An arginine stands on a loop of our target, an SCP2 sterol-binding domain-containing protein from Actinomycetota, and the long CDR3 loop of a designed nanobody gathers around it. From that starting point, we follow what happens as the nanobody's residues are replaced. Every structure here is computed, and every effect rests on a model's assessment of the interface rather than on a measurement.

Target sequence: MTTGTSERRRSPAAAFFDDLAGRGCEPLLKNVSGTIRFDLDDGGRVEHWSVSIDEGDVAVSHSRARADAVIRLAKSTFEGMIGGRVNAMAATLRGELVAEGDLSLMTMFQRVFPGPAGT

Starting nanobody: QVQLVESGGGLVQAGGSLRLSCAASGSISSIDMMGWYRQAPGKQREVVATSYSSGNTNYADSVKGRFTISRDNDKNTVDLQMNNLKPEDTADYYCRAVVEDSDDYDEAYWGQGTQVTVSS

In silico complex, binder last:
Amino acid sequence: MTTGTSERRRSPAAAFFDDLAGRGCEPLLKNVSGTIRFDLDDGGRVEHWSVSIDEGDVAVSHSRARADAVIRLAKSTFEGMIGGRVNAMAATLRGELVAEGDLSLMTMFQRVFPGPAGT
Amino acid sequence: QVQLVESGGGLVQAGGSLRLSCAASGSISSIDMMGWYRQAPGKQREVVATSYSSGNTNYADSVKGRFTISRDNDKNTVDLQMNNLKPEDTADYYCRAVVEDSDDYDEAYWGQGTQVTVSS
């Protein structure tokens, strides 16, 4: 029996996606369209976060459905990225981040991640 | 409930080869990922290689060109062929499987590990 559903919704990762969806239109993604699924691994489960972008209009859902890009990584690594502590390229080289599909979509999406300096 | 059993570890001289094997059994609906991770003494567990149901594979940079992952979906097995082994490859090697469960989550399982020791 699993518990703690409310805590998952309040994790830094969940807060990031909730905030992104709440904006509706994200100017940094104005010329971006496509669907990116983030599979976040917490050690015992892998959470699905699907981000659909239509020329900057963002919607977020929990779906394993097909996406133009799928990004797989540890939940803690993702939370390091949104907190500006982890560089995505370095994580990819260590095999900690696995990306499939539309690489240019993934590159354009990273614009929304806060950086420690000079993102 | 899914159980993972590894085999194939042992002691080998530097430059040698080993093949690890892992079999998944139990109540298995669909496996998205099977892969190999390792943990050396005093270090954190790290990914070595993963194989996805899409057919994609991924390798840590430190093992590219030397290790090959292969997967048999009919038998629910994953193997790791390790060539040109180096002392820094010495670690406990763990099999992992991510099994599709629901739209919200997949369940992840670990094996108990198999020791690989590479002597110089």

Numbering runs sequentially along each chain, not by an antibody scheme, and the arginine is target R64. Beside it, CDR3 forms backbone hydrogen bonds with target G44, V46 and H48, much as neighboring strands do in a β-sheet. CDR1 and CDR2 meet a patch made of target R72, V98 and E100. Each mutant is built on the best design so far, called the reference, and compared with it.

## Mutant 1: E107→L and A108→L

In CDR3, binder E107 rests against target R45, while binder A108 sits on target G44 and pairs with its backbone. Both become leucine. Predicted binding is severely impaired, and the starting design remains the reference.

The model finds no reliable placement for this mutant. Leucine may be too bulky for the close approach to target G44, but the effects of the two replacements cannot be separated.

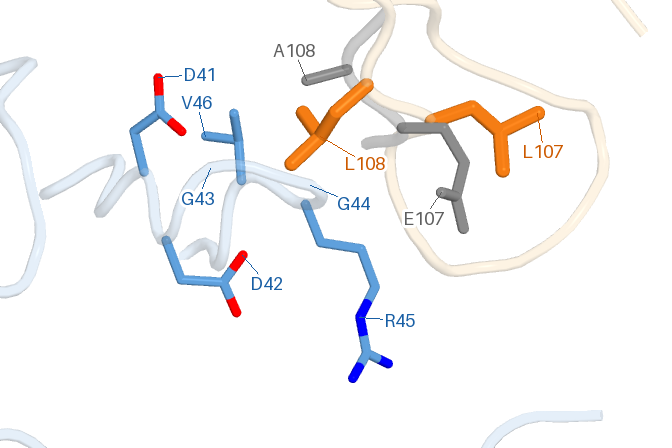
E107→L and A108→L laid onto the earlier design's pose near target G44 and R45, with old side chains gray, new ones orange and target residues blue. The close-ups each come from a single predicted structure, whose polar contacts are dashed; the description keeps to bonds found in a majority of the models.

## Mutant 2: A108→H

This time only the alanine against target G44 changes. Carrying A108→H, the binder is predicted to interact far more weakly than the reference, so the replacement is dropped.

Again there is no trustworthy pose. Backbone pairing brings two chains close together, and a histidine ring probably needs more room than this spot allows.

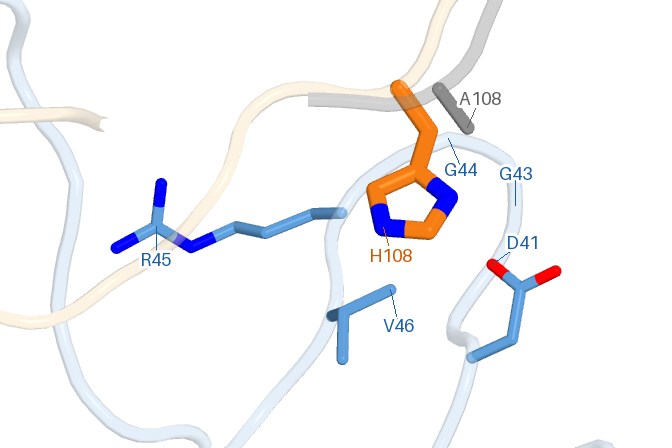
A108→H, with target D41, G43, G44, R45 and V46.

## Mutant 3: A108→S

Serine adds a hydroxyl to the same alanine beside target G44. Incorporating A108→S is expected to leave affinity about where it is, and the reference keeps alanine.

Serine preserves the packing and backbone bond with target G44, which suggests that a small residue fits. Both it and binder W110 gain hydrogen bonds to the backbone of target G43. These may only repay the cost of taking polar groups out of water.

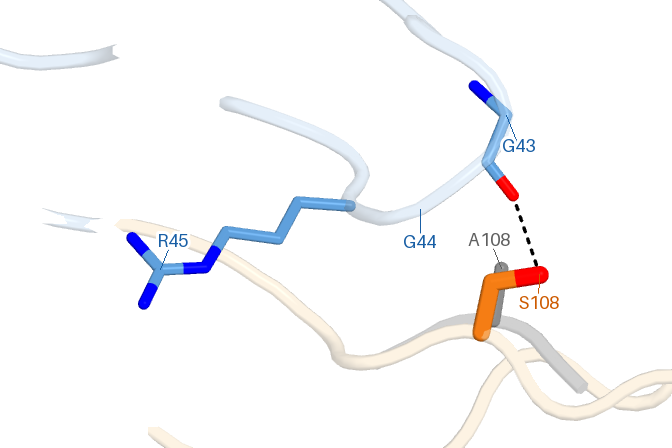
A108→S, with target G43, G44 and R45.

## Mutant 4: M33→Q

Binder M33, in CDR1, has no consistent contact with the target. In silico, the M33→Q mutant's predicted affinity improves, and it becomes the reference.

The glutamine only grazes target V46 and R72. Elsewhere, binder Y105 gains hydrogen bonds to target R45 and R64, and binder W110 gains one to the backbone of target G43. Packing is lost between binder V47, Y105 and E107 and target G95, E47 and R45, respectively. The benefit may be indirect, since the glutamine's own contacts hardly explain it.

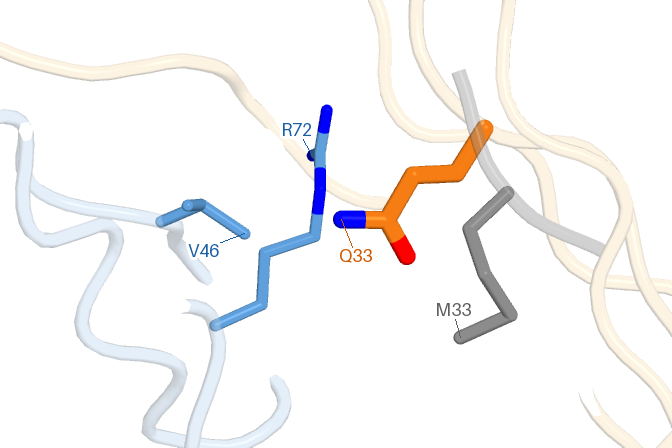
M33→Q, with target V46 and R72.

## Mutant 5: D104→K

Binder D104, in CDR3, pairs its backbone with target H48 and leans on target H62. Lysine reverses its charge. Relative to the reference, D104→K makes the modelled interaction stronger, and it is carried forward with M33→Q.

Lysine keeps the same contacts. Binder Y105 and E107 regain their packing against target E47 and R45, while Y105 loses its recent hydrogen bonds. A positive charge may suit the neighborhood of target E47, although no salt bridge appears to support that idea.

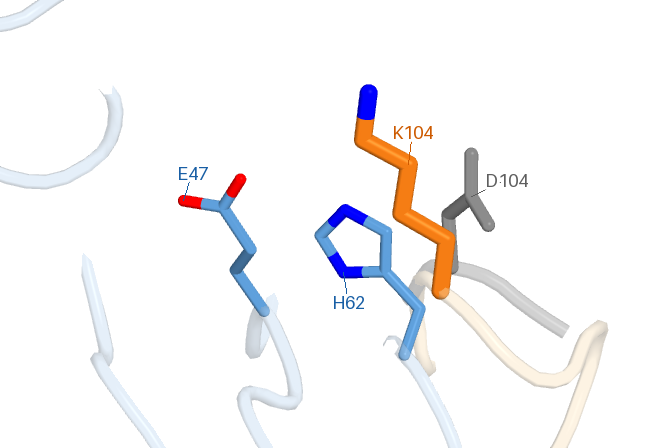
D104→K, with target E47 and H62.

## Mutant 6: Y52→F

In CDR2, binder Y52 lies against target R72 and V98. Phenylalanine removes its hydroxyl. In terms of predicted binding, the Y52→F mutant is essentially unchanged, and tyrosine stays.

Phenylalanine touches the same residues, so the ring probably does the useful work, covering the valine and the arginine's long side chain.

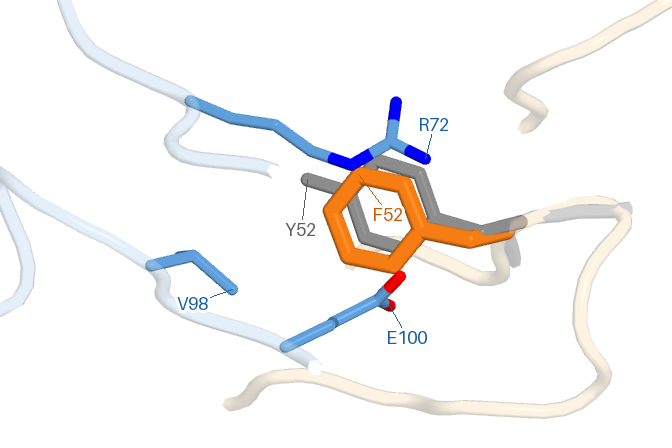
Y52→F, with target R72, V98 and E100.

## Mutant 7: Y52→D

Now the ring against target R72 and V98 is exchanged for a short, acidic side chain. With Y52→D, the binder forms a weaker predicted interaction than the reference, which stays as it is.

The packing disappears, and the aspartate sits near the like charge of target E100. Binder S54 loses its hydrogen bond to that glutamate. Lost surface contact and repulsion likely both contribute, even though binder D32 is no longer close to the negative charge of target D39.

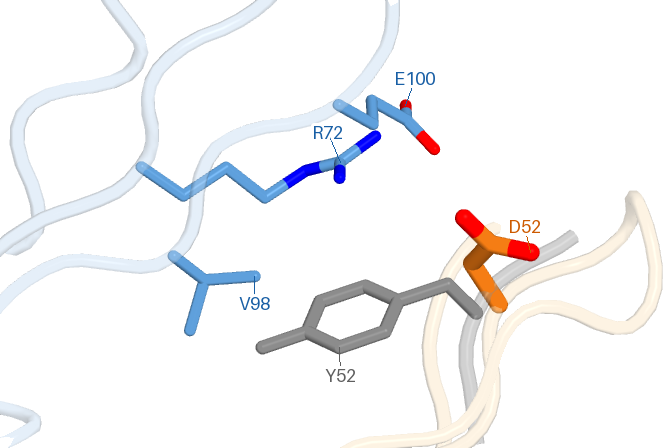
Y52→D, with target R72, V98 and E100.

## Mutant 8: V98→L and D106→F

Both replacements fall in CDR3. Binder V98 touches target V46. Binder D106 pairs with the backbone of target V46, touches and hydrogen-bonds to target H48, and forms a salt bridge with target R64. Incorporating the pair is predicted to reduce affinity sharply, and neither is kept.

Leucine still touches target V46. Phenylalanine retains the backbone bond and lies against target V46, H48 and R64, but the side-chain hydrogen bond and salt bridge are gone. Binder R96 also loses its bond to target G43, while binder Y105 gains one to target H48. The missing carboxylate is a plausible cause, though leucine may share the blame.

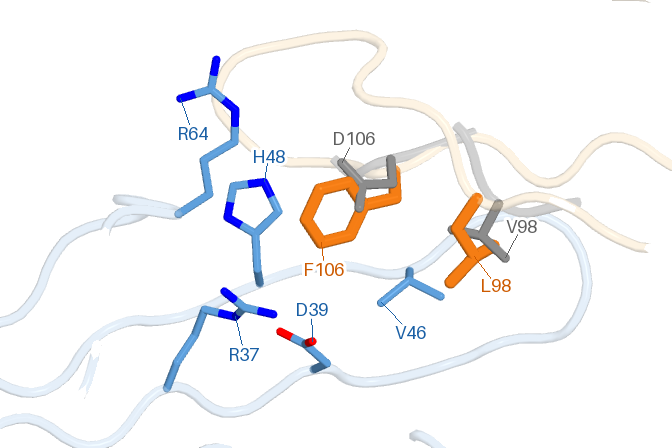
V98→L and D106→F, with target V46, H48 and R64.

## Mutant 9: N58→H and D101→H

Binder N58, in CDR2, rests on target V98, and binder D101, in CDR3, just brushes target R64. With histidine at both positions, computed affinity improves over the reference, and both replacements are carried forward.

Each histidine makes much the same contact as its predecessor. Hydrogen bonds return between binder D103 and target H48 and between binder Y105 and target R45, while binder E107 stops packing against that arginine. Neither histidine can be credited alone, and the contacts offer no clear explanation.

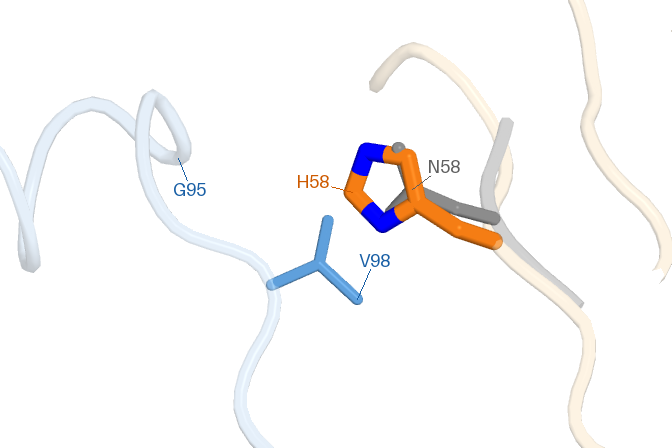
N58→H, with target G95 and V98.

## Mutant 10: D32→E

Binder D32, in CDR1, forms a salt bridge with target R72 while lying near the like charge of target D39. D32→E makes the predicted interaction neither appreciably stronger nor weaker, so the reference keeps aspartate.

Glutamate has the same attractive and repulsive neighbors. The extra length apparently does little to shift the balance.

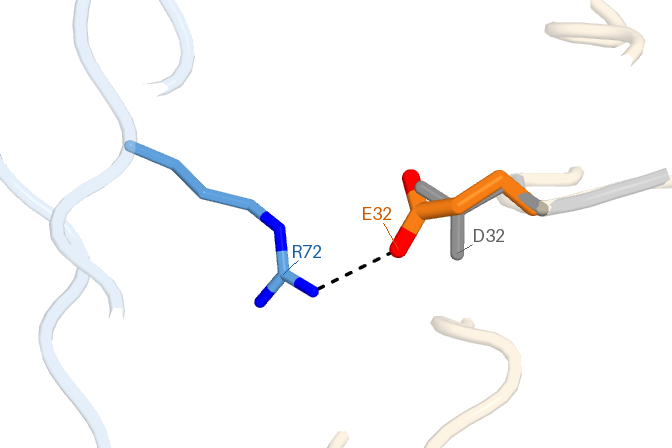
D32→E, with target R72.

## Mutant 11: D106→Q

Here a longer, neutral amide takes the place of the aspartate that engages target V46, H48 and R64. The D106→Q mutant is heavily impaired in predicted binding and is set aside.

The model cannot place it with confidence. Glutamine can form hydrogen bonds but, like the earlier phenylalanine, cannot form a salt bridge. Both results suggest that this position needs a compact negative charge facing target R64.

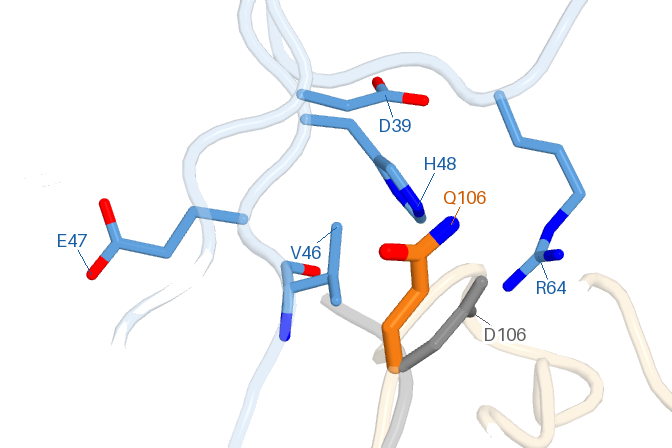
D106→Q laid onto the earlier design's pose, with target V46, H48 and R64.

## Mutant 12: K104→N

Binder K104 pairs with the backbone of target H48 and lies against target H62. Carrying K104→N, the binder has a weaker modelled interaction than the reference, so lysine stays.

Asparagine still touches target H62 but loses the backbone bond that both aspartate and lysine make. Neighboring binder D103 also lets go of target H48 and S63. The side chain may therefore influence how this stretch of loop sits, in addition to setting its charge.

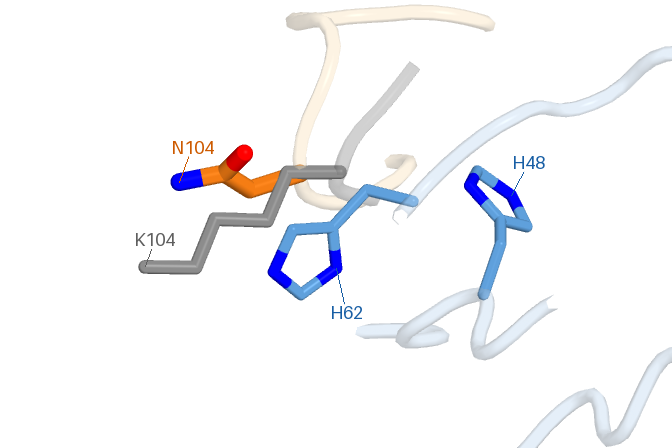
K104→N, with target H48 and H62.

## Mutant 13: A108→M

Methionine puts a long, flexible side chain where alanine meets target G44. Incorporating A108→M is expected to reduce affinity greatly, and alanine is retained.

No dependable pose emerges. Since serine is tolerated here and histidine is not, size is the simplest explanation, and flexibility does not seem to compensate.

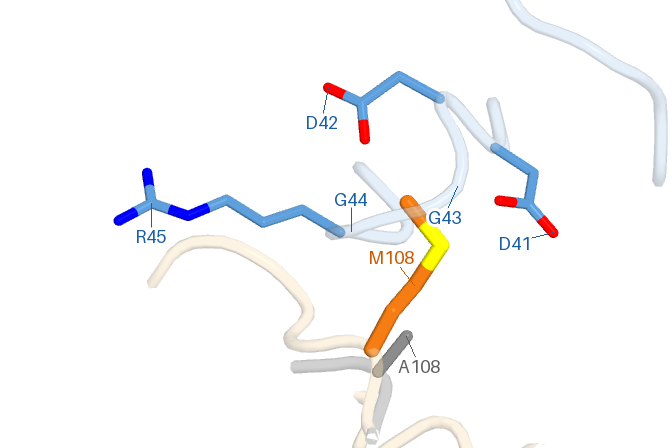
A108→M laid onto the earlier design's pose, with target D41 through R45.

## Mutant 14: D103→N

Binder D103, in CDR3, touches target S63 and hydrogen-bonds through its backbone to target H48. The D103→N mutant's computed affinity is on par with the reference, and the replacement is not adopted.

Asparagine keeps those contacts and adds hydrogen bonds to the backbones of target S63 and R64. The negative charge seems dispensable here, and once again extra hydrogen bonds do not guarantee a gain.

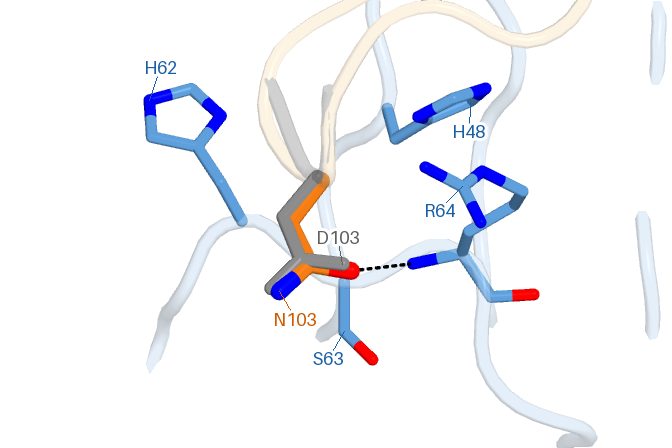
D103→N, with target H48, H62, S63 and R64.

## Mutant 15: R96→Y and A108→Q

At the base of CDR3, binder R96 forms a salt bridge with target D41 and a hydrogen bond to the backbone of target G43. Binder A108 sits on the adjacent target G44. Relative to the reference, these replacements make the predicted interaction far weaker, and both are dropped.

The pose is too uncertain to interpret. Tyrosine cannot keep the salt bridge, and glutamine probably crowds position 108. Either could account for the loss, so the importance of binder R96 is unresolved.

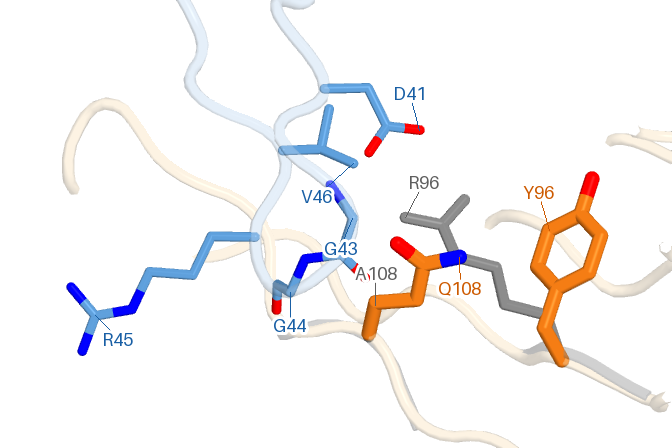
R96→Y and A108→Q laid onto the earlier design's pose, with target D41, G43 and G44.

## Mutant 16: Y52→D

Aspartate again replaces the tyrosine against target R72 and V98, now in a binder that carries H58 and H101. Predicted binding is severely impaired, and the reference stands.

As before, the ring's packing is lost, aspartate lies near target E100, and binder D32 is no longer close to target D39. This time both binder S54 and N56 lose their hydrogen bonds to target E100, which may explain the larger penalty.

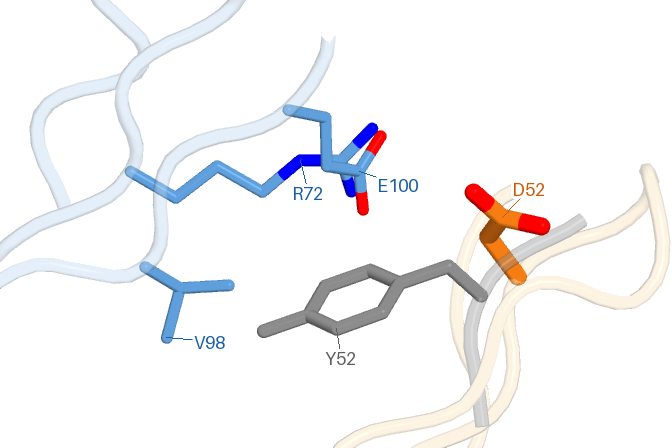
Y52→D, with target R72, V98 and E100.

## The resulting design

The best design overall is mutant 9, which carries M33→Q, N58→H, D101→H and D104→K. Its predicted binding is far better than that of the starting nanobody, and its interface is modelled with confidence.

Final sequence: QVQLVESGGGLVQAGGSLRLSCAASGSISSIDQMGWYRQAPGKQREVVATSYSSGNTHYADSVKGRFTISRDNDKNTVDLQMNNLKPEDTADYYCRAVVEHSDKYDEAYWGQGTQVTVSS

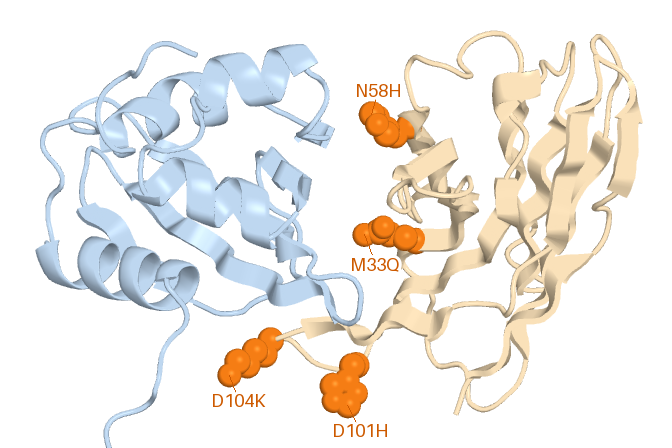
The whole final complex, with the target pale blue, the binder pale orange and the side chains that differ from the start as orange spheres.

## What this target wants

The predictions favor a CDR3 that pairs its backbone with target H48, V46 and G44 through binder positions 104, 106 and 108. Lysine does best of the residues tried at 104. Position 106 favors aspartate, which reaches target H48 and R64, and position 108 favors something as small as alanine or serine. In the final model, binder R96, E100 and E107 add salt bridges to target D41, R64 and R45, respectively, though none is tested alone.

On the other patch, the predictions favor an aromatic ring at binder position 52, with binder S54 and N56 hydrogen-bonding to target E100. Either acidic residue serves at binder position 32, opposite target R72. At the binder's more lightly engaged positions, glutamine is favored at 33, and histidines at 58 and 101 are favored as a pair.

The changes to avoid, according to these predictions, are adding bulk at binder position 108, removing the carboxylate at 106, and trading the ring at 52 for a negative charge beside target E100.